The starting design is a 119-residue nanobody, and its target is an ASCH domain-containing protein from Cyclobacteriaceae. As modelled, the nanobody has no settled way of sitting on that target. Nothing here was measured in a lab: every structure is computed, and each effect is judged from a prediction of the interface.

The target sequence: MLLGFKKQFTGPILDGTKIFTIREKRKIEPKIGEKLHMYSGLRTKHTELISKEHTLTGIQTVNMLVSKSINRLKVVIYVDDSCLTETQLKMFIQSDGFENIEEFSDFWLEGIFYNKYGYRSIVKNNFVMYHWTGFRF

The starting nanobody: QVQLVESGGGLVQAGGSLRLSCTASGRTLSDVNMAWFRQAPGKEREFLATVKWIEGTTYYMDSVKGRFTISRDKGKNTVYLQMDSLKPEDTAVYYCTAVYLDGGVQRYWGQGTQVTVSS

Predicted starting complex, target first:
Amino acid sequence: MLLGFKKQFTGPILDGTKIFTIREKRKIEPKIGEKLHMYSGLRTKHTELISKEHTLTGIQTVNMLVSKSINRLKVVIYVDDSCLTETQLKMFIQSDGFENIEEFSDFWLEGIFYNKYGYRSIVKNNFVMYHWTGFRF
Amino acid sequence: QVQLVESGGGLVQAGGSLRLSCTASGRTLSDVNMAWFRQAPGKEREFLATVKWIEGTTYYMDSVKGRFTISRDKGKNTVYLQMDSLKPEDTAVYYCTAVYLDGGVQRYWGQGTQVTVSS
């Protein structure tokens, strides 16, 4: 399975911080035990290998809402239809390779502008986590 | 709580060398990855190298491969970054990290040490 990442995730993948990736669900899902070939800058002249050491160990479903206004940040994540607690959300954010909830939110809100009500938001359905460790939510 | 203290930064001429140290305290180093990052003014933080504490296995970014060497001394709870053939582009604040892999993922950052490479 070929996976492309933004360059910011090279460190977190290699130092073990990032242990899954969130992707739109495929029509044909990969099989457990399939090798993960991880690159940054995929299909560009700056393509760099990150890792080939990992295999797909599991798949969990993800639904999420990210909403940000000037004074409020709301992140709600469901994994396998269970809403993450505040503690689980913190772990999810760090385990996806982000330092904090603000960095996670800005990543997903990239290119989304404030509306006339003063907030930016996205809803992501039909997404999955592809795992390469034994850790589960 | 984990504390990481970097040292060994300073001013050096291009082509010169420096050795950075990072000493960890507050938690036993076992299933841990140690790493070095840097951040130049106005740029994003950049990953450089990592070492697995137990195994000693290393990885380097291409930008520093062949010039920088990460190592550890288990007896001193210390990770090192030997920096050779330094260039003005290496001028940055250098940060040590420790990533604990037991029971979840927890990353800790040092305060950073300044490295300035003059032309």
């Amino acid at each position: 399975m070929l996976l492309g990442f933004k360059k910011q995730f090279t460190g977190p993948i290699l130092d073990g911080t990032k242990i899954f990736t969130i992707r739109e669900k495929r029509k044909i899902e990969p099989k457990i035990g399939e090798k993960l070939h991880m690159y940054s800058g995929l299909r560009t002249k700056h393509t760099e290998l990150i890792s080939k050491e990992h295999t797909l160990t599991g798949i969990q479903t993800v639904n999420m809402l990210v909403s940000k206004s000037i004074n409020r940040l709301k992140v709600v994540i469901y994994v396998d239809d269970s809403c993450l607690t505040e503690t689980q959300l913190k772990m999810f954010i760090q385990s996806d390779g982000f330092e904090n909830i603000e960095e996670f939110s800005d990543f997903w809100l990239e290119g989304i502008f404030y509306n006339k009500y003063g907030y930016r938001s996205i809803v992501k359905n039909n997404f999955v986590m592809y795992h390469w460790t034994g850790f589960r939510f | 709580q984990v504390q990481l203290v970097e040292s060994g930064g300073g001013l050096v001429q291009a082509g010169g060398s420096l050795r950075l140290s990072c000493t960890a305290s507050g938690r036993t180093l076992s299933d841990v990855n140690m790493a070095w990052f840097r951040q130049a003014p106005g740029k994003e933080r950049e990953f450089l190298a990592t070492v697995k504490w137990i195994e000693g296995t290393t990885y380097y970014m291409d930008s520093v491969k062949g010039r920088f060497t990460i190592s550890r001394d288990k007896g001193k709870n210390t990770v090192y970054l030997q920096m050779d053939s330094l260039k003005p582009e290496d001028t940055a604040v250098y940060y040590c990290t420790a990533v604990y892999l037991d029971g979840g993922v927890q990353r800790y950052w040092g305060q950073g040490t300044q490295v300035t490479v003059s032309s």

Residues are numbered sequentially along each chain, not by an antibody scheme. Each mutant is built on the best design so far, called the reference, and compared with it.

## Arginine 107 to lysine

Arg107 lies in the nanobody's CDR3 loop and, without a reliable pose, has no contacts to assign. Swapping it for lysine brings a large predicted gain in complex formation, and this mutant becomes the reference.

Lys107 forms salt bridges with the target's Asp15 and Glu99 and rests against its Thr17. Both side chains are positive, so the difference probably lies in shape: lysine's compact tip may fit between these acids better than arginine's broad one.

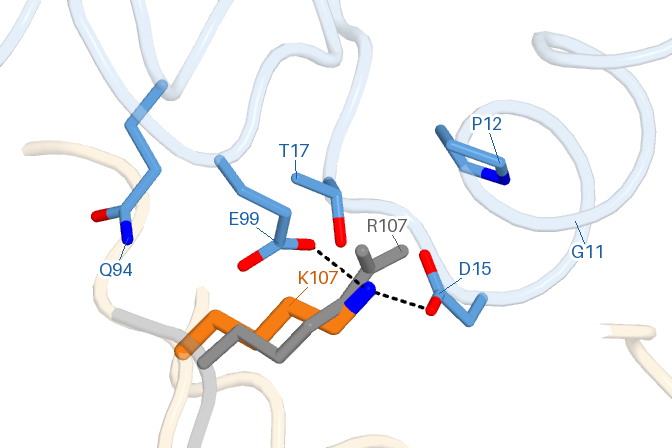
Arginine 107 to lysine, with the old side chain in gray, the new one in orange and target residues, including Asp15, Thr17 and Glu99, in blue. Here and below, any dashes link polar atoms that lie close in one sampled model; the text follows the consensus of the predictions, so the two can differ.

## Glycine 104 to arginine

Gly104, in CDR3, only grazes the target's Phe135. The arginine mutant is expected to bind about as tightly as the reference, which stays in place.

Arg104 just brushes the target's Met91. The nanobody's Phe47, Tyr59 and Met61 pick up contacts with the target's Thr10, Leu49 backbone and Lys7 respectively, while Val105 loses the target's Ile19. These changes seem to cancel out.

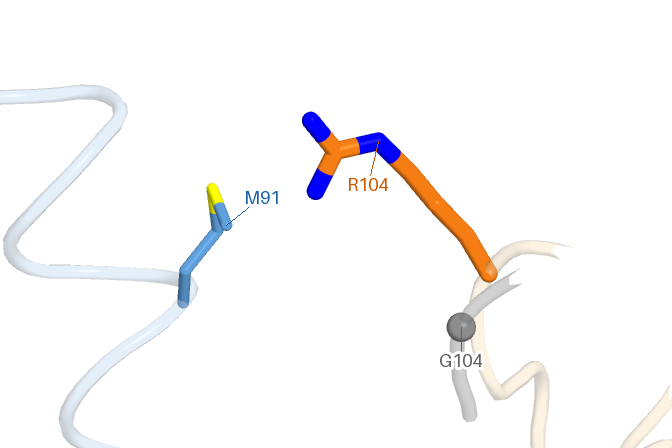
Glycine 104 to arginine beside the target's Met91, with the old binder laid onto the new pose.

## Valine 99 to histidine

Here the swap is at Val99, a CDR3 residue lying against the target's Asp15. Histidine sharply diminishes predicted binding, so valine stays.

The mutant has no dependable pose. A likely reason is that the ring needs more room than valine does, and crowds the aspartate that Lys107 pairs with.

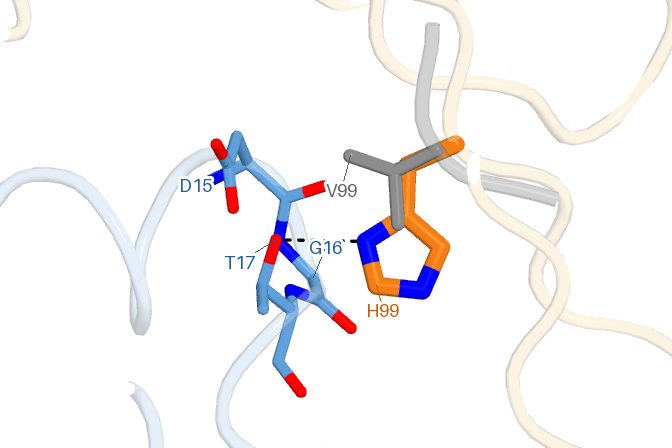
Valine 99 to histidine near the target's Asp15, Gly16 and Thr17.

## Leucine 101 to isoleucine

Leu101, also in CDR3, covers the target's Gly16. With isoleucine, the nanobody is predicted to be about as tight a binder as the reference, and the swap is not kept.

Ile101 covers the same glycine. The two side chains are equal in size and similarly greasy, and moving the branch appears to matter little.

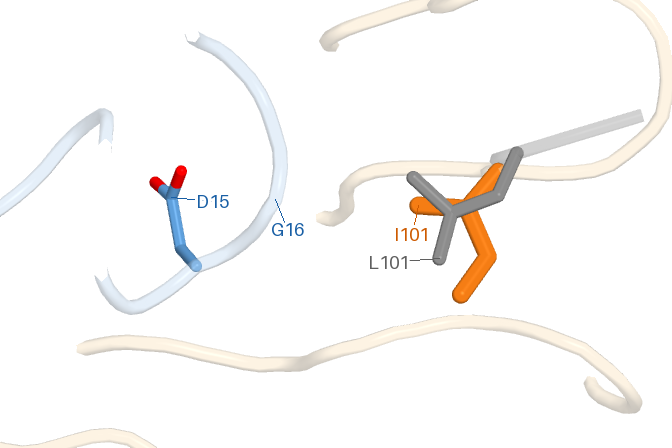
Leucine 101 to isoleucine near the target's Asp15 and Gly16.

## Alanine 35 to tyrosine

Ala35, in CDR1, makes only glancing contact with the target's Asp15. The predicted consequence of tyrosine here is a large loss, and alanine remains.

The model can no longer place the nanobody with confidence. Alanine's light touch probably reflects a tight space, too small for an aromatic ring.

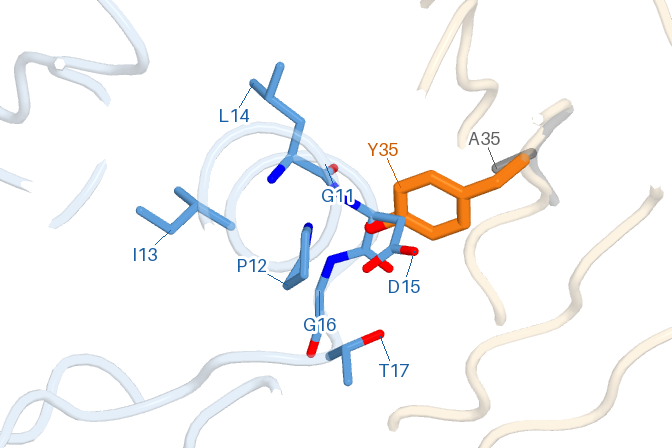
Alanine 35 to tyrosine near target residues Gly11 through Thr17, with the mutant laid onto the earlier design's pose.

## Valine 105 to phenylalanine

Val105, in CDR3, nestles against the target's Thr17 and Ile19. The phenylalanine mutant is expected to bind far less tightly than the reference and is dropped.

No convincing pose survives. Phenylalanine is hydrophobic like valine but much larger, which suggests limited room at this spot.

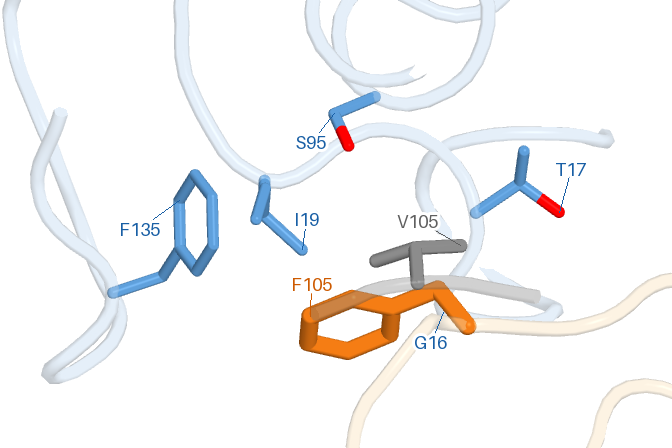
Valine 105 to phenylalanine near the target's Thr17, Ile19, Ser95 and Phe135.

## Valine 105 to leucine

The same valine, touching the target's Thr17 and Ile19, now becomes leucine. Modelled binding is diminished, and the reference holds.

Leu105 keeps Ile19 but loses Thr17. Leucine is longer and branches farther from the backbone, so it may miss the close fit that valine makes.

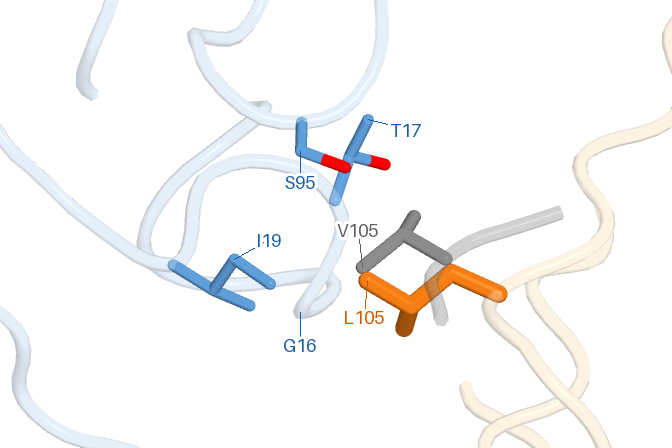
Valine 105 to leucine near the target's Thr17, Ile19 and Ser95.

## Glycine 104 to leucine

Gly104, at the fringe of the target's Phe135, is swapped for leucine. The result is predicted to bind about as tightly as the reference, so glycine stays.

Like arginine, Leu104 only skims the target's Met91. The nanobody's Phe47 and Val99 gain contacts with the target's Thr10 and Thr17 respectively. Val105 trades its contact with Ile19 for a backbone hydrogen bond to the target's Gln94. Again the exchange looks even.

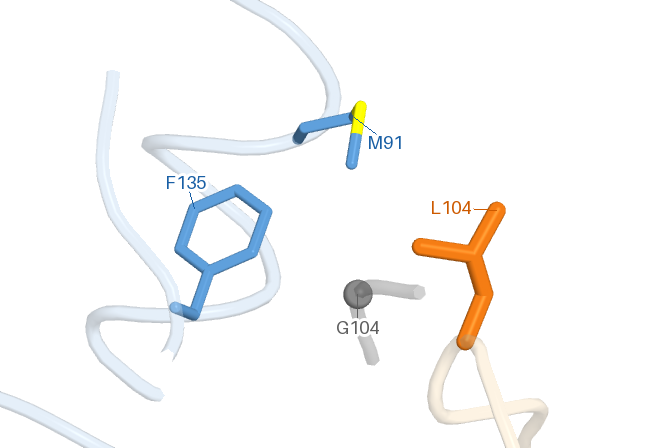
Glycine 104 to leucine near the target's Met91 and Phe135.

## Leucine 101 to phenylalanine

Leu101, lying over the target's Gly16, is replaced by phenylalanine. The computed effect is a gain in binding, and this mutant is the new reference.

Phe101 still covers Gly16. Elsewhere the nanobody's Phe37 meets the target's Gly11, while Thr50 eases off the target's Leu14 and Lys52 loses a salt bridge to the target's Glu53. A flat ring may suit the exposed backbone of a glycine better than leucine or isoleucine does, though the contacts alone do not explain the gain.

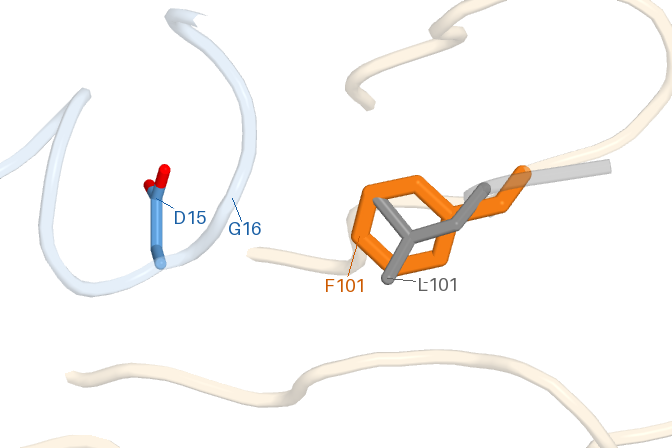
Leucine 101 to phenylalanine near the target's Asp15 and Gly16.

## Tyrosine 59 to glycine

Tyr59, in CDR2, leans on the target's Leu14. The glycine mutant is predicted to bind less tightly than the reference, and tyrosine is retained.

Gly59 makes no lasting contact, and the nanobody's Val99 also comes away from the target's Asp15. Removing the ring probably uncovers hydrophobic surface on Leu14 and loosens the fit nearby.

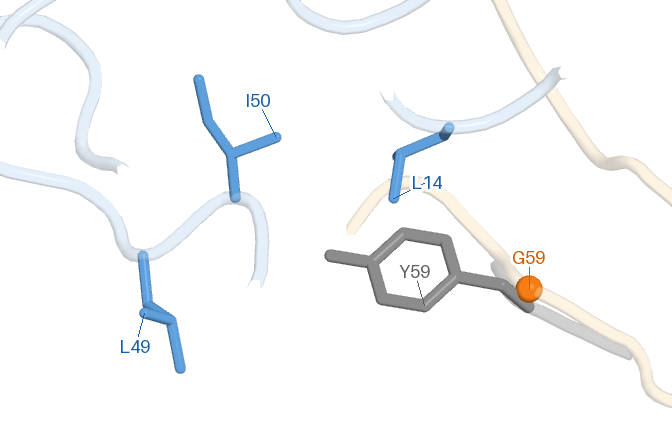
Tyrosine 59 to glycine near the target's Leu14, Leu49 and Ile50.

## Threonine 50 to tyrosine

This swap concerns CDR2's Thr50, which lightly touches the target's Leu14 and Asp15. Tyrosine greatly diminishes predicted binding and is not carried forward.

Tyr50 does press against Leu14, so the contacts offer no direct explanation. Its bulk may disturb a patch that Tyr59 already covers.

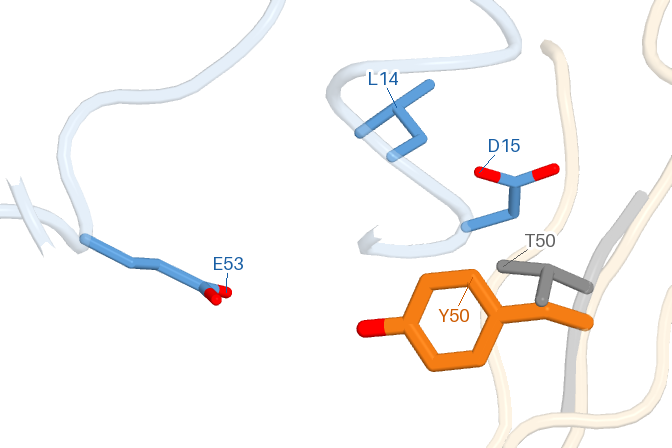
Threonine 50 to tyrosine near the target's Leu14, Asp15 and Glu53.

## Valine 105 to histidine

Val105 still sits against the target's Thr17 and Ile19. With histidine there, the nanobody is modelled as a far looser binder than the reference, which is unchanged.

Yet His105 keeps both contacts, reaches the target's Ser95, and hydrogen bonds to that serine and to the Thr17 backbone. Those contacts do not account for the loss. Given the phenylalanine and leucine results, the ring's size may cost more than its bonds repay.

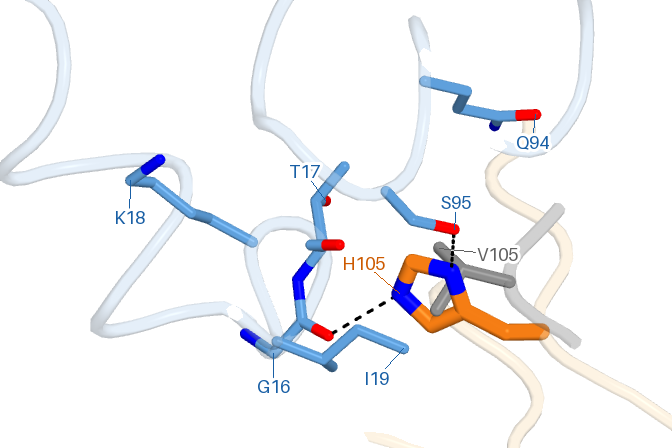
Valine 105 to histidine near the target's Thr17, Ile19, Gln94 and Ser95.

## Valine 105 to threonine

Threonine now replaces the valine beside the target's Thr17 and Ile19. The prediction is a large gain in complex formation, making this mutant the reference.

Thr105 touches both residues and hydrogen bonds to the Thr17 backbone. It also bonds to the target's Ser95 through both its side chain and its backbone, although Lys107 gives up its salt bridge to Glu99. Threonine has nearly valine's shape, with a hydroxyl in place of a methyl, so it probably reaches histidine's polar partners without the bulk.

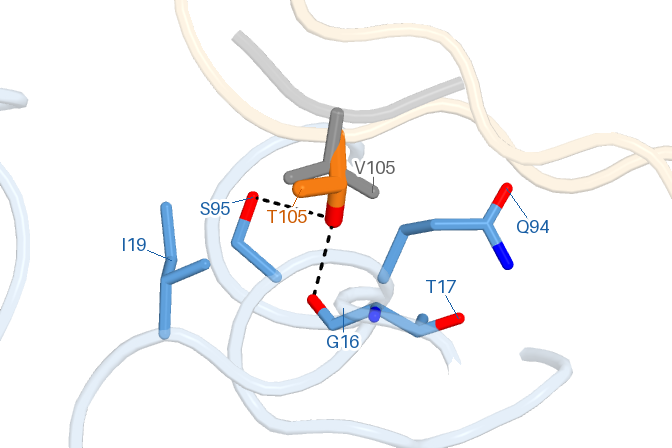
Valine 105 to threonine near the target's Thr17, Ile19, Gln94 and Ser95.

## Glycine 104 to threonine

In this reference, Gly104 brushes the target's Ile19, Met91, Ser95 and Phe135. The threonine mutant is expected to bind far less tightly, so glycine is kept.

Thr104 settles against Met91 and Phe135, and the nanobody's Thr50 and Lys52 regain their earlier contacts. But Phe37 leaves the target's Gly11, Phe101 leaves Gly16, and Thr105 loses its backbone bond to Ser95. The nanobody's Asp62 also ends up near the target's like-charged Glu48.

Arginine and leucine were tolerated here, so size alone is an unlikely cause. Threonine's branch next to the backbone may distort the loop, or the loop may be less forgiving now that it carries Phe101 and Thr105.

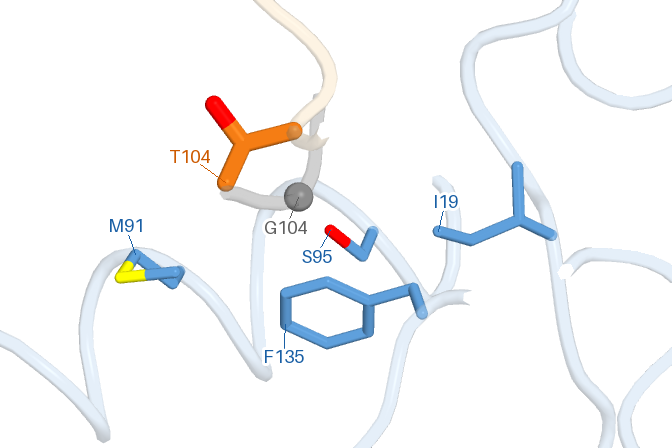
Glycine 104 to threonine near the target's Ile19, Met91, Ser95 and Phe135.

## Lysine 107 to asparagine

Lys107 forms a salt bridge with the target's Asp15, lies against Thr17 and bonds through its backbone to Gln94. Asparagine strongly diminishes computed binding, and lysine stays.

Asn107 keeps the Thr17 and Gln94 contacts and adds a hydrogen bond to Thr17, but the salt bridge is gone. The target's Glu99 pairs with the nanobody's Arg45 and loses its contacts with Trp109. A short, neutral side chain apparently cannot replace the charge at Asp15, though the arginine result suggests that shape matters too.

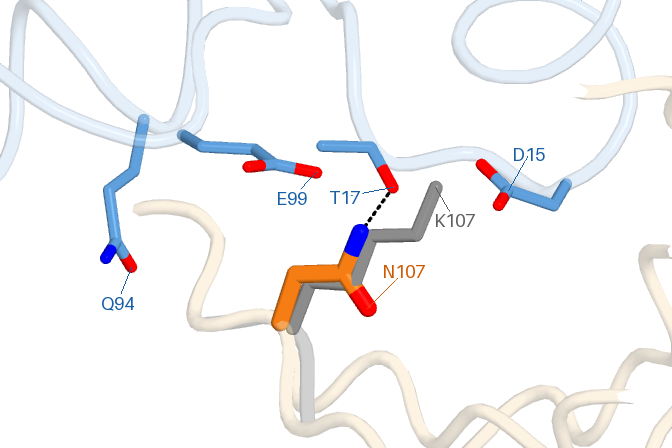
Lysine 107 to asparagine near the target's Asp15, Thr17, Gln94 and Glu99.

## What this target wants

The best design carries three swaps: arginine 107 to lysine, leucine 101 to phenylalanine and valine 105 to threonine. It has a confidently modelled interface and is predicted to bind far better than the start.

Its sequence: QVQLVESGGGLVQAGGSLRLSCTASGRTLSDVNMAWFRQAPGKEREFLATVKWIEGTTYYMDSVKGRFTISRDKGKNTVYLQMDSLKPEDTAVYYCTAVYFDGGTQKYWGQGTQVTVSS

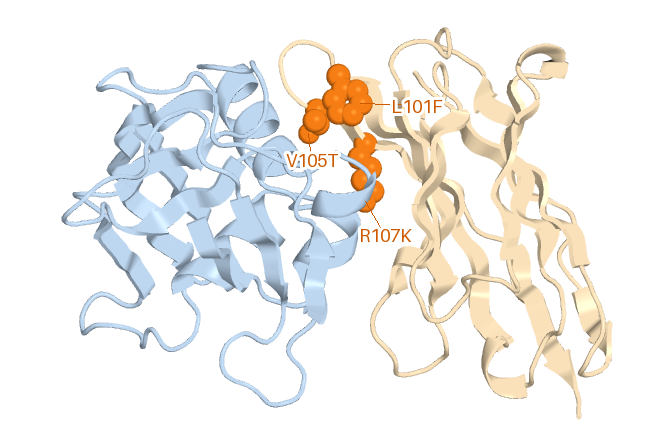
The whole final complex, with the target in pale blue, the nanobody in pale orange and the side chains that differ from the start as orange spheres.

The predictions favor a binder that grips the target from Thr10 to Ile19, with support from Gln94, Ser95 and Glu99. CDR3 supplies much of that grip: a lysine at 107 to pair with Asp15, a small hydroxyl-bearing threonine at 105 to bond with Thr17 and Ser95, a flat aromatic at 101 over Gly16, and a compact valine at 99 against Asp15.

Outside that loop, the models favor keeping the ring of Tyr59 on the target's Leu14. They also place the nanobody's Asn33 on Asp15, Phe37 on Gly11, Phe47 on Gly11 and Leu14, Met61 on Thr10 and Trp109 on Glu99, though none of these five was varied.

The predictions disfavor bulky rings at nanobody positions 35, 50 and 99, every side chain larger than valine tried at 105, and arginine or asparagine at 107. At 104, nothing tried improves on glycine. Extra contacts seem to help only when the side chain making them fits the space available.